Engineer: What is the target, and where does the binder sit on it?

Analyst: It is a hemerythrin-like domain-containing protein from Thermoprotei, possibly just one domain of it. The site is mostly helical, with hydrophobic side chains flanked by charged ones. All structures and outcomes here are computed predictions, not assay measurements.

Engineer: The target sequence is: MEAILDLLAKDHVEFTKILSEIGKLSRGLNKKLLSPEQKFKAMKDIVFIIHKFSIFVGMLEKHRELEELTVFKMLEKKGFKNEAKKLRETHVLVANMLKDLEKEFSEFRERAKPLEETAAAILKMFMNIRDVFMKHMEREEKIFKKLK

The starting design, a 94-residue minibinder, is: SIASLRREIARRLRSFERRVRRVRDPEAAKAIRKLIKFIRDAAFEEAYKAFKNSSGIFTPDEIIELSLKAQLQYAKAIEGYLRFVEEEERREER

Here is the predicted structure of the unmutated complex.
């Protein structure tokens, strides 16, 4: 059990790192894009955000599976069924938020809708995902300490 | 499959290199060439290091496949960027 908790905590460090990198790329996406140079920078940043985000999603899928099969089941066995349920519900919420963001990425790839609208939507959706997921990781870290 | 992902990425790269030569805006062409270079030189490696550094529950083949999928998502995003530039230049011809 302790070895599994250490692996999961290491994942949280990696998630924090990649979300920070996406955050740095996304800072300029709320600006007006008046010049061609500003538009090209925004499009370039979105391309890198898409790449880093696909890495995040790939890591997250395996991480969630391991948590649900190990940590959340142990919480249920110890009588903390409500806490485990809330953690599982947050996993579903984040998955749905990620699905919505992927639709924005698809719209960026497939059509010429206004770049400012796409950039602003990506920034807003990313900030919401980051806020929810960072709080979720904080809750899990408290649980990891209790289970050690 | 791993082979299928590699072929798709290679096909997209060849297409991008031909198409960027026809981009008339030199700043746009320069930006796209940098993104194409990232596909070749860095996109797989960045993803591979991240997956290898995570919880360690991935098999070697899963790490490679996930890294190729990340590289492909990057390539798909470049397709959108390149199409946008191509459409803008066609509009300006009129």
């Amino acid at each position: 059990m302790e070895a599994i908790l250490d692996l999961l905590a290491k994942d949280h460090v990696e998630f924090t790192k990649i979300l920070s990198e996406i955050g740095k790329l996304s800072r300029g996406l709320n600006k007006k894009l008046l010049s061609p140079e500003q538009k090209f920078k925004a499009m370039k940043d979105i391309v890198f955000i898409i790449h880093k985000f696909s890495i995040f999603v790939g890591m997250l899928e395996k991480h969630r599976e391991l948590e649900e099969l190990t940590v959340f089941k142990m919480l249920e066995k110890k009588g903390f069924k409500n806490e485990a349920k809330k953690l599982r519900e947050t996993h579903v919420l984040v998955a749905n938020m990620l699905k919505d963001l992927e639709k924005e990425f698809s719209e960026f790839r497939e059509r010429a809708k206004p770049l400012e609208e796409t950039a602003a939507a990506i920034l807003k959706m990313f900030m919401n995902i980051r806020d929810v997921f960072m709080k979720h990781m904080e809750r899990e870290e408290k649980i990891f300490k209790k289970l050690k | 499959s791993i082979a299928s992902l590699r072929r798709e990425i290679a096909r997209r790269l060849r297409s991008f290199e031909r198409r960027v030569r026809r981009v008339r805006d030199p700043e746009a062409a320069k930006a796209i060439r940098k993104l194409i270079k990232f596909i070749r030189d860095a996109a797989f490696e960045e993803a591979y290091k991240a997956f290898k550094n995570s919880s360690g529950i991935f098999t070697p083949d899963e790490i490679i496949e996930l890294s190729l999928k990340a590289q492909l998502q990057y390539a798909k995003a470049i397709e959108g960027y390149l199409r946008f530039v191509e459409e803008e230049e066609r509009r300006e011809e009129r």

How do they meet?

Analyst: The binder's second and third helices cover a target stripe that includes Phe40, Met43, Val47, Phe48, His51 and Ile55. The loop joining those helices reaches the target's Leu7, Asp11 and Lys62.

Engineer: Each step mutates the best design so far. Hypothetically, would S55E+F58Y, in that loop, make binding worse or better?

Analyst: Much worse, by prediction, with no reliable bound pose. The binder's Ser55 touches the target's Leu7 and makes a backbone hydrogen bond to Asp11, while the binder's Phe58 rests against the target's Lys62. Glutamate could repel Asp11, but the two mutations cannot be judged separately.

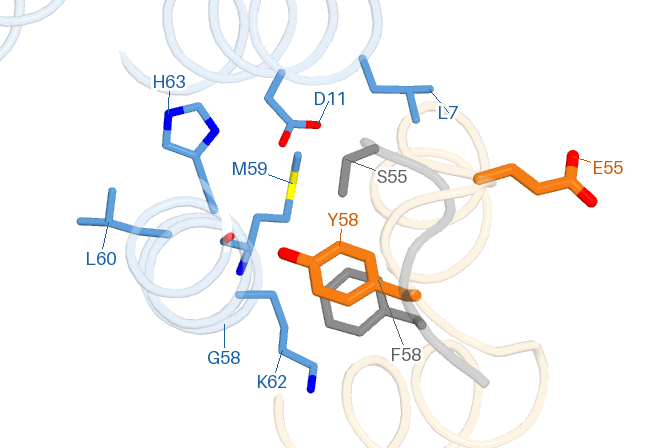
S55E+F58Y near the target's Leu7, Asp11 and Lys62, with old side chains gray, new ones orange and target residues blue. In every panel, a dashed line is a polar contact in that particular model; a bond that most other predictions lack is treated as absent in the text.

Engineer: In which direction does A70Q, in the third helix, push binding?

Analyst: Sharply downward in the prediction, leaving the pose uncertain. The binder's Ala70 only grazes the target's His51, Ser54 and Ile55. There may be no room for a longer, polar side chain.

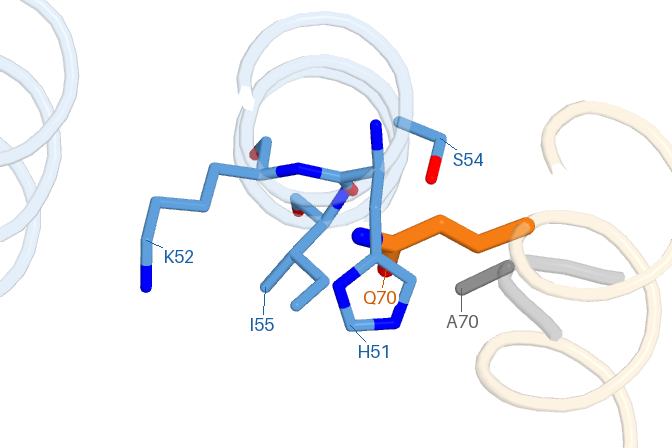
A70Q laid onto the earlier pose, near the target's His51, Ser54 and Ile55.

Engineer: Is binding worse or better with A47V+F58L+A77M?

Analyst: It is predicted to be far worse, without a dependable pose. The binder's Ala47 lies against the target's Ile55, its Phe58 against Lys62, and its Ala77 against Val47 and Ile50. Enlarging the alanines could hold the helices off the target, though losing the aromatic ring may also matter.

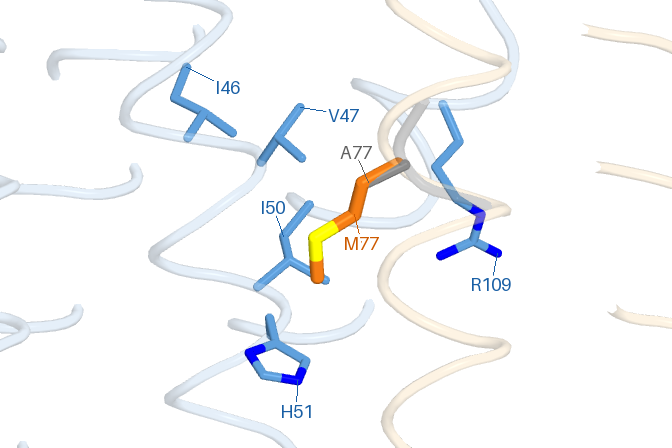
A77M laid onto the earlier pose, near the target's Val47 and Ile50.

Engineer: Does L66N+Y81F, in the third helix, help or hurt?

Analyst: It helps predicted binding and becomes the best design so far. The binder's Phe81 keeps the tyrosine's packing against the target's Phe40, Met43 and Lys44, giving up a hydrogen bond to the Phe40 backbone. The binder's Leu66 just brushes the target's Gly58, and Asn66 makes no lasting contact. A plain ring may suit that largely nonpolar patch, but either mutation could be responsible.

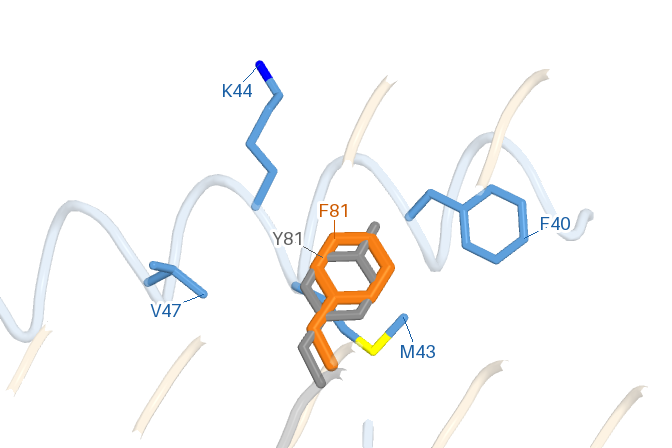
Y81F beside the target's Phe40, Met43 and Lys44.

Engineer: Does K49Y, in the second helix, leave binding intact?

Analyst: Yes, and the prediction improves, so it is carried forward. Neither lysine nor tyrosine touches the target consistently, and a hydrogen bond from the binder's Gln73 to the target's Arg109 disappears. The contacts do not explain the gain.

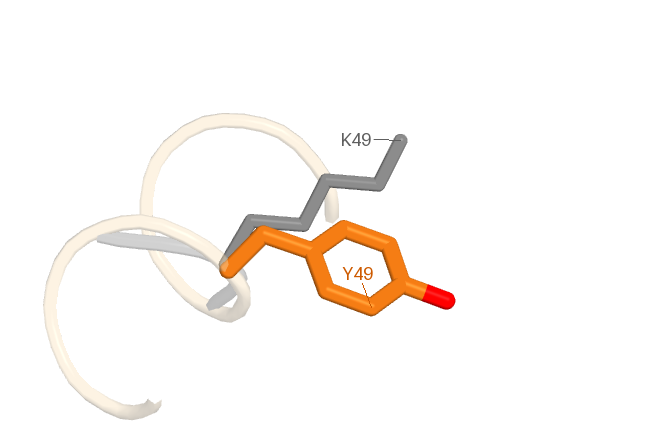
K49Y, with no target residue close enough to be drawn.

Engineer: Is E46N+N53S expected to increase affinity?

Analyst: No, a large decrease is expected, with no trustworthy pose. The binder's Glu46 forms a salt bridge with the target's Lys52 and a hydrogen bond with His51, although it also sits near the like-charged Glu21. The binder's Asn53 has a backbone hydrogen bond with the target's Lys10. Neutral asparagine at 46 cannot keep the salt bridge, which may contribute.

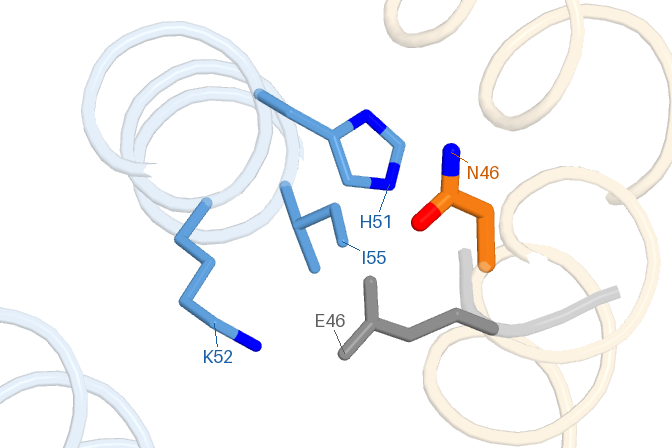
E46N laid onto the earlier pose, near the target's His51, Lys52 and Ile55.

Engineer: Would S55G+K76Q make binding worse or better?

Analyst: Far worse in the model, which cannot place the binder with confidence. The binder's Ser55 bonds to the target's Asp11 through the backbone, and its Lys76, in the third helix, only skims Arg109. Glycine could keep a backbone bond but may loosen the loop. The cause is unresolved.

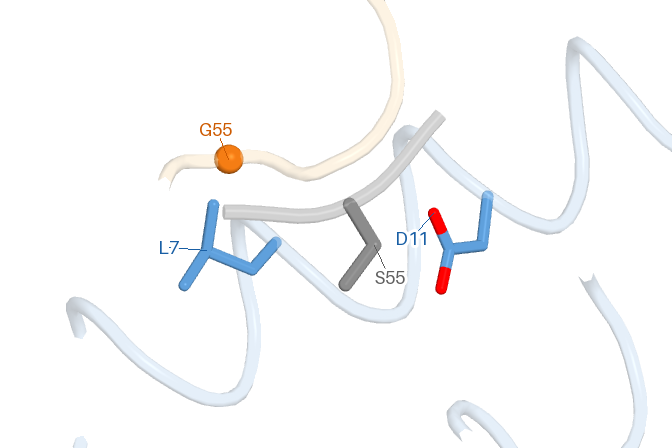
S55G laid onto the earlier pose, near the target's Leu7 and Asp11.

Engineer: Which way does R24K+E46N+N53S push binding?

Analyst: Steeply downward, as computed, and the pose is unreliable. The binder's Arg24 is a loop residue with no regular target contact. Exchanging it for another positive residue does not rescue the E46N+N53S pair.

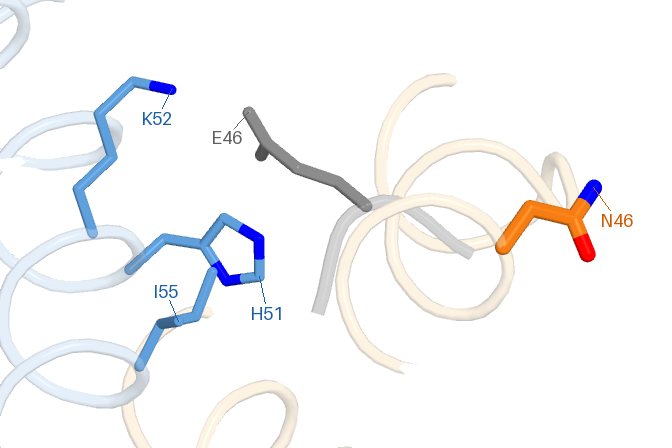
E46N laid onto the earlier pose, beside the target's His51, Lys52 and Ile55.

Engineer: Is binding worse or better with E46N+S55G?

Analyst: Much worse, the prediction says, with no settled pose. This removes the charge that pairs with the target's Lys52 and frees the loop backbone beside Asp11. Either could destabilize the arrangement.

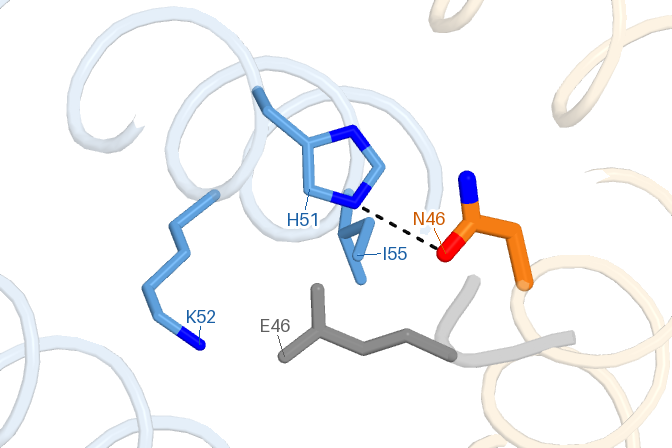
E46N near the target's His51, Lys52 and Ile55.

Engineer: Does E46N+F84Y help or hurt?

Analyst: It hurts predicted binding badly, and no credible pose emerges. The binder's Phe84, in the third helix, leans on the target's Met43 and Arg111. Tyrosine adds a hydroxyl there, but its effect is entangled with the change at 46.

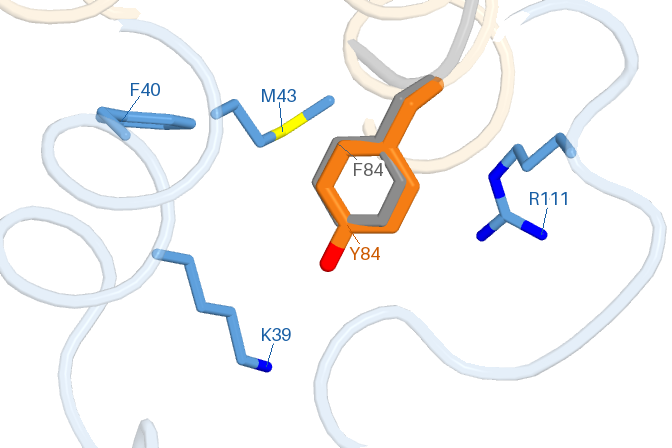
F84Y laid onto the earlier pose, near the target's Met43 and Arg111.

Engineer: Does E46N alone leave binding intact?

Analyst: No, it severely impairs predicted binding and leaves the pose in doubt. This mutation is therefore enough to account for the losses in the combinations containing it. In this version of the binder, Glu46's bonds to the target's His51 and Lys52 seem to outweigh any repulsion from Glu21.

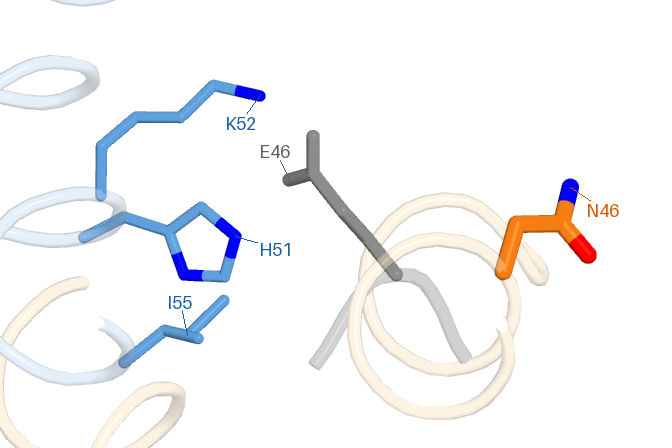
E46N alone, beside the target's His51, Lys52 and Ile55.

Engineer: Is E46N+S55G+Y74M expected to increase affinity?

Analyst: Yes, an increase is expected, and all three mutations enter the best design so far. In the binder's third helix, Met74 packs against the target's Val47, Phe48 and His51, as the tyrosine does. Asn46 only grazes the target's His51, Lys52 and Ile55. The binder's Gly55 keeps the backbone bond to Asp11, Gly56 adds another, and Ile57 shifts from the target's Lys62 and Leu66 to Leu7.

Since E46N+S55G fares so poorly without it, Y74M makes the difference in this combination. Flexible methionine may fit the hydrophobic center better than a rigid ring, making the salt bridge dispensable. Its effect alone is unknown.

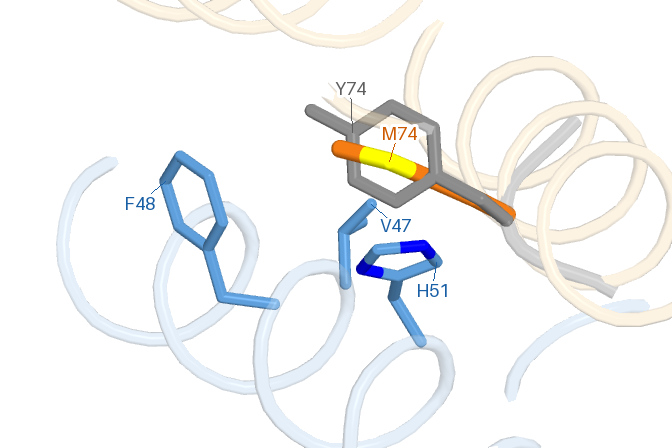
Y74M against the target's Val47, Phe48 and His51.

Engineer: Would N53S+G80A+F84Y make binding worse or better?

Analyst: Neither, by prediction, so it is not kept. The binder's Ser53 makes a backbone hydrogen bond with the target's Lys10, which Asn53 now only brushes. In the third helix, Ala80 packs against the target's Phe108, Arg109 and Arg111, where glycine hardly reaches. Tyr84 keeps Met43 but loses Arg111, and the binder's Gln73 leaves the target's Ser54. Gains and losses may cancel.

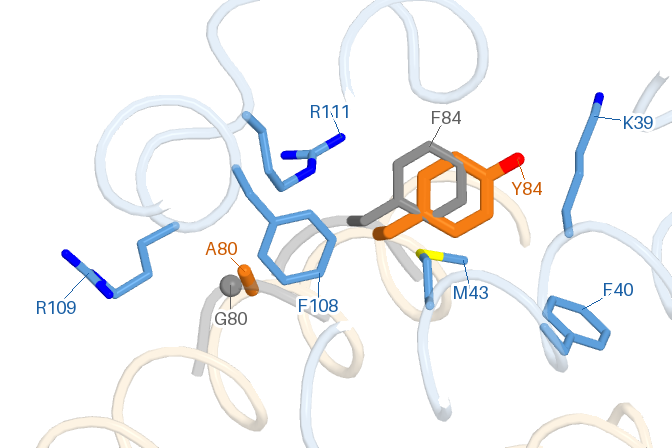
G80A+F84Y near the target's Met43, Phe108, Arg109 and Arg111.

Engineer: In which direction does F81W+E88R, in the third helix, push binding?

Analyst: Far downward in the model. The binder's Trp81 still meets the target's Phe40, Met43 and Lys44, and position 88 has no persistent contact before or after. Elsewhere, the binder's Asp25 loses the target's Phe40, Leu35 loses Lys44, and Ala43 loses its backbone bond to His51, although Ile57 gains contacts. The bulkier ring may displace the second helix, but the charge reversal could contribute too.

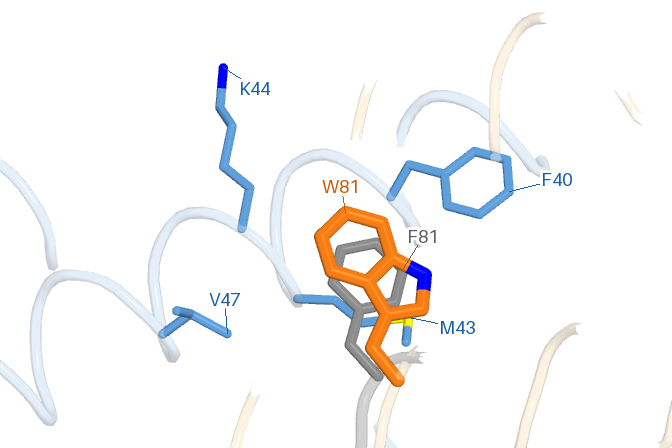
F81W beside the target's Phe40, Met43 and Lys44.

Engineer: Is binding worse or better with A28N, in the second helix?

Analyst: Predicted binding is far worse. The binder's Ala28 sits against the target's Phe40, and asparagine fails to hold that contact. The binder's Asp25 also loses Phe40, Leu35 loses Val47, and Ala43 loses its bond to His51, despite new packing elsewhere. A small nonpolar side chain probably suits the aromatic surface better than an amide.

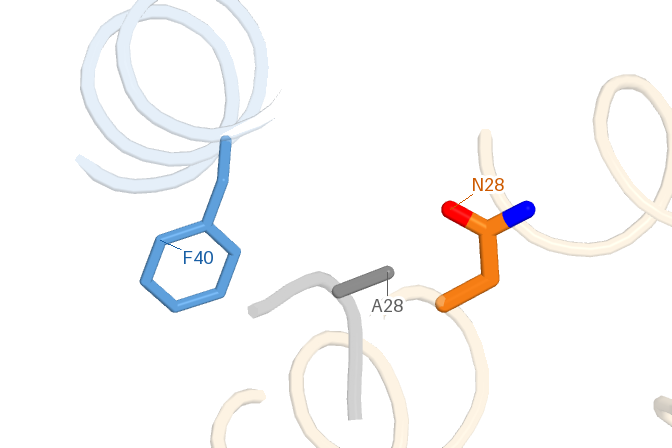
A28N near the target's Phe40.

Engineer: Does A77Q+I78L help or hurt?

Analyst: It hurts greatly in the prediction, with no convincing pose. The binder's Ala77 nestles against the target's Val47 and Ile50, while its Ile78 only skims Val47. Glutamine brings bulk and polarity to a hydrophobic spot, making it the likelier cause, though this step does not isolate it.

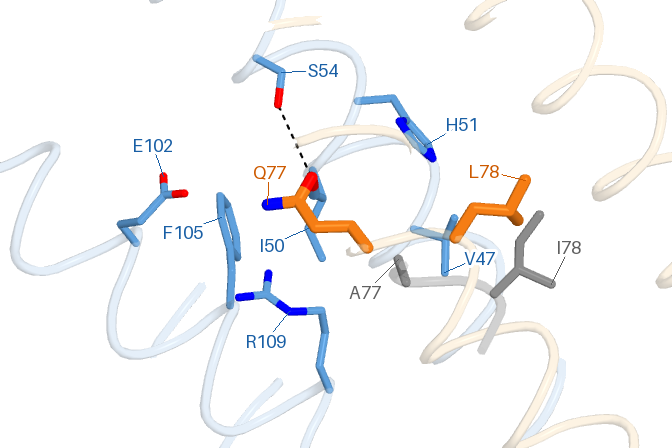
A77Q+I78L near the target's Val47 and Ile50.

Engineer: Does L35F+A47L+Q73M leave binding intact?

Analyst: No, computed binding is heavily impaired. The binder's Leu35 spans the target's Lys44, Val47 and Phe48, but Phe35 retains only Lys44. At binder position 47, leucine trades the target's Ile55 for Phe48 and His51, including a backbone bond. Met73 trades the target's Ser54 for Ile50 and Arg109. The binder's Ala43 also loses its bond to His51, and its Phe51 loses Met59. Together, the larger or more hydrophobic side chains seem to shift the fit.

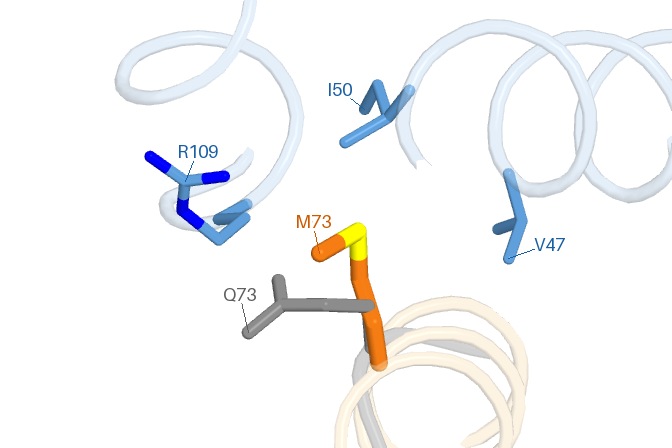
Q73M with the old binder laid onto the new pose, near the target's Val47, Ile50 and Arg109.

Engineer: Is A77I expected to increase affinity?

Analyst: No, a large decrease is expected, and the pose becomes unreliable. Isoleucine is nonpolar like the target's Val47 and Ile50, which alanine touches, so size or branching is the probable obstacle. Crowding would also fit the steps containing methionine and glutamine here.

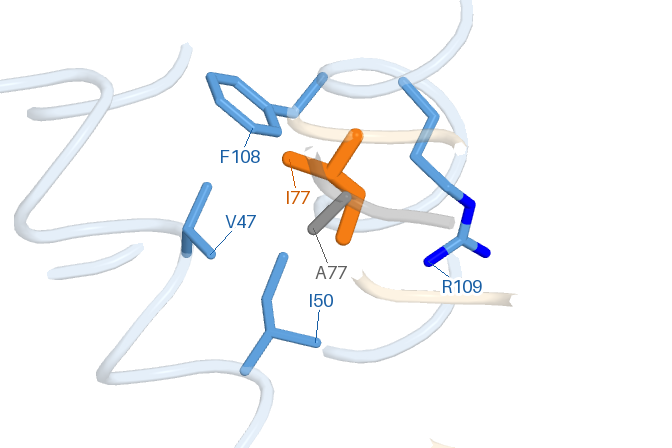
A77I near the target's Val47 and Ile50.

Engineer: Which design is best overall?

Analyst: The one carrying E46N+K49Y+S55G+L66N+Y74M+Y81F. It has a confident modelled interface and is predicted to bind far better than the start. Its sequence is: SIASLRREIARRLRSFERRVRRVRDPEAAKAIRKLIKFIRDAAFENAYYAFKNSGGIFTPDEIIENSLKAQLQMAKAIEGFLRFVEEEERREER

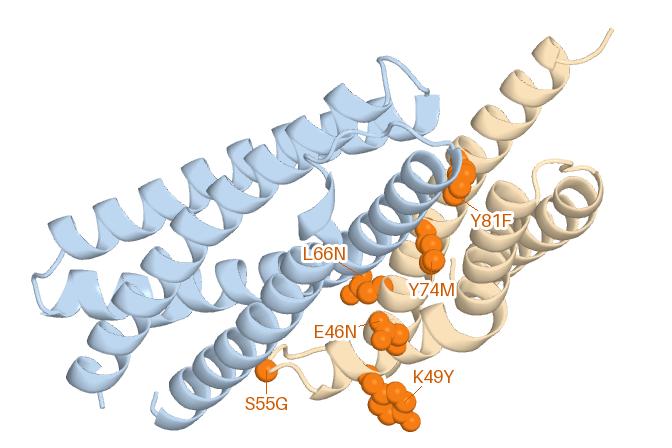
The final complex, with the target pale blue, the binder pale orange and side chains that differ from the start as orange spheres.

Engineer: What does this target want from a binder?

Analyst: The predictions favor close hydrophobic packing without excess bulk. The binder's Leu35, Phe38 and Met74 cover the target's central patch of Val47, Phe48 and His51. The binder's Phe81 and Phe84 cover the Met43 end, and its Phe51 reaches Ile55 and Met59. Alanine is favored at binder positions 28, 70 and 77, and possibly 47.

Around that core, the favored design has backbone bonds from the binder's Gly55 and Gly56 to the target's Asp11 and from its Ala43 to His51, plus salt bridges from its Glu62 to Lys62 and its Glu87 to Arg111.

The predictions argue against enlarging those alanines and, less certainly, against glutamate at 55 or tryptophan at 81. They also favor keeping Glu46 unless the rest of the design compensates, as it does with Met74 and Gly55 together.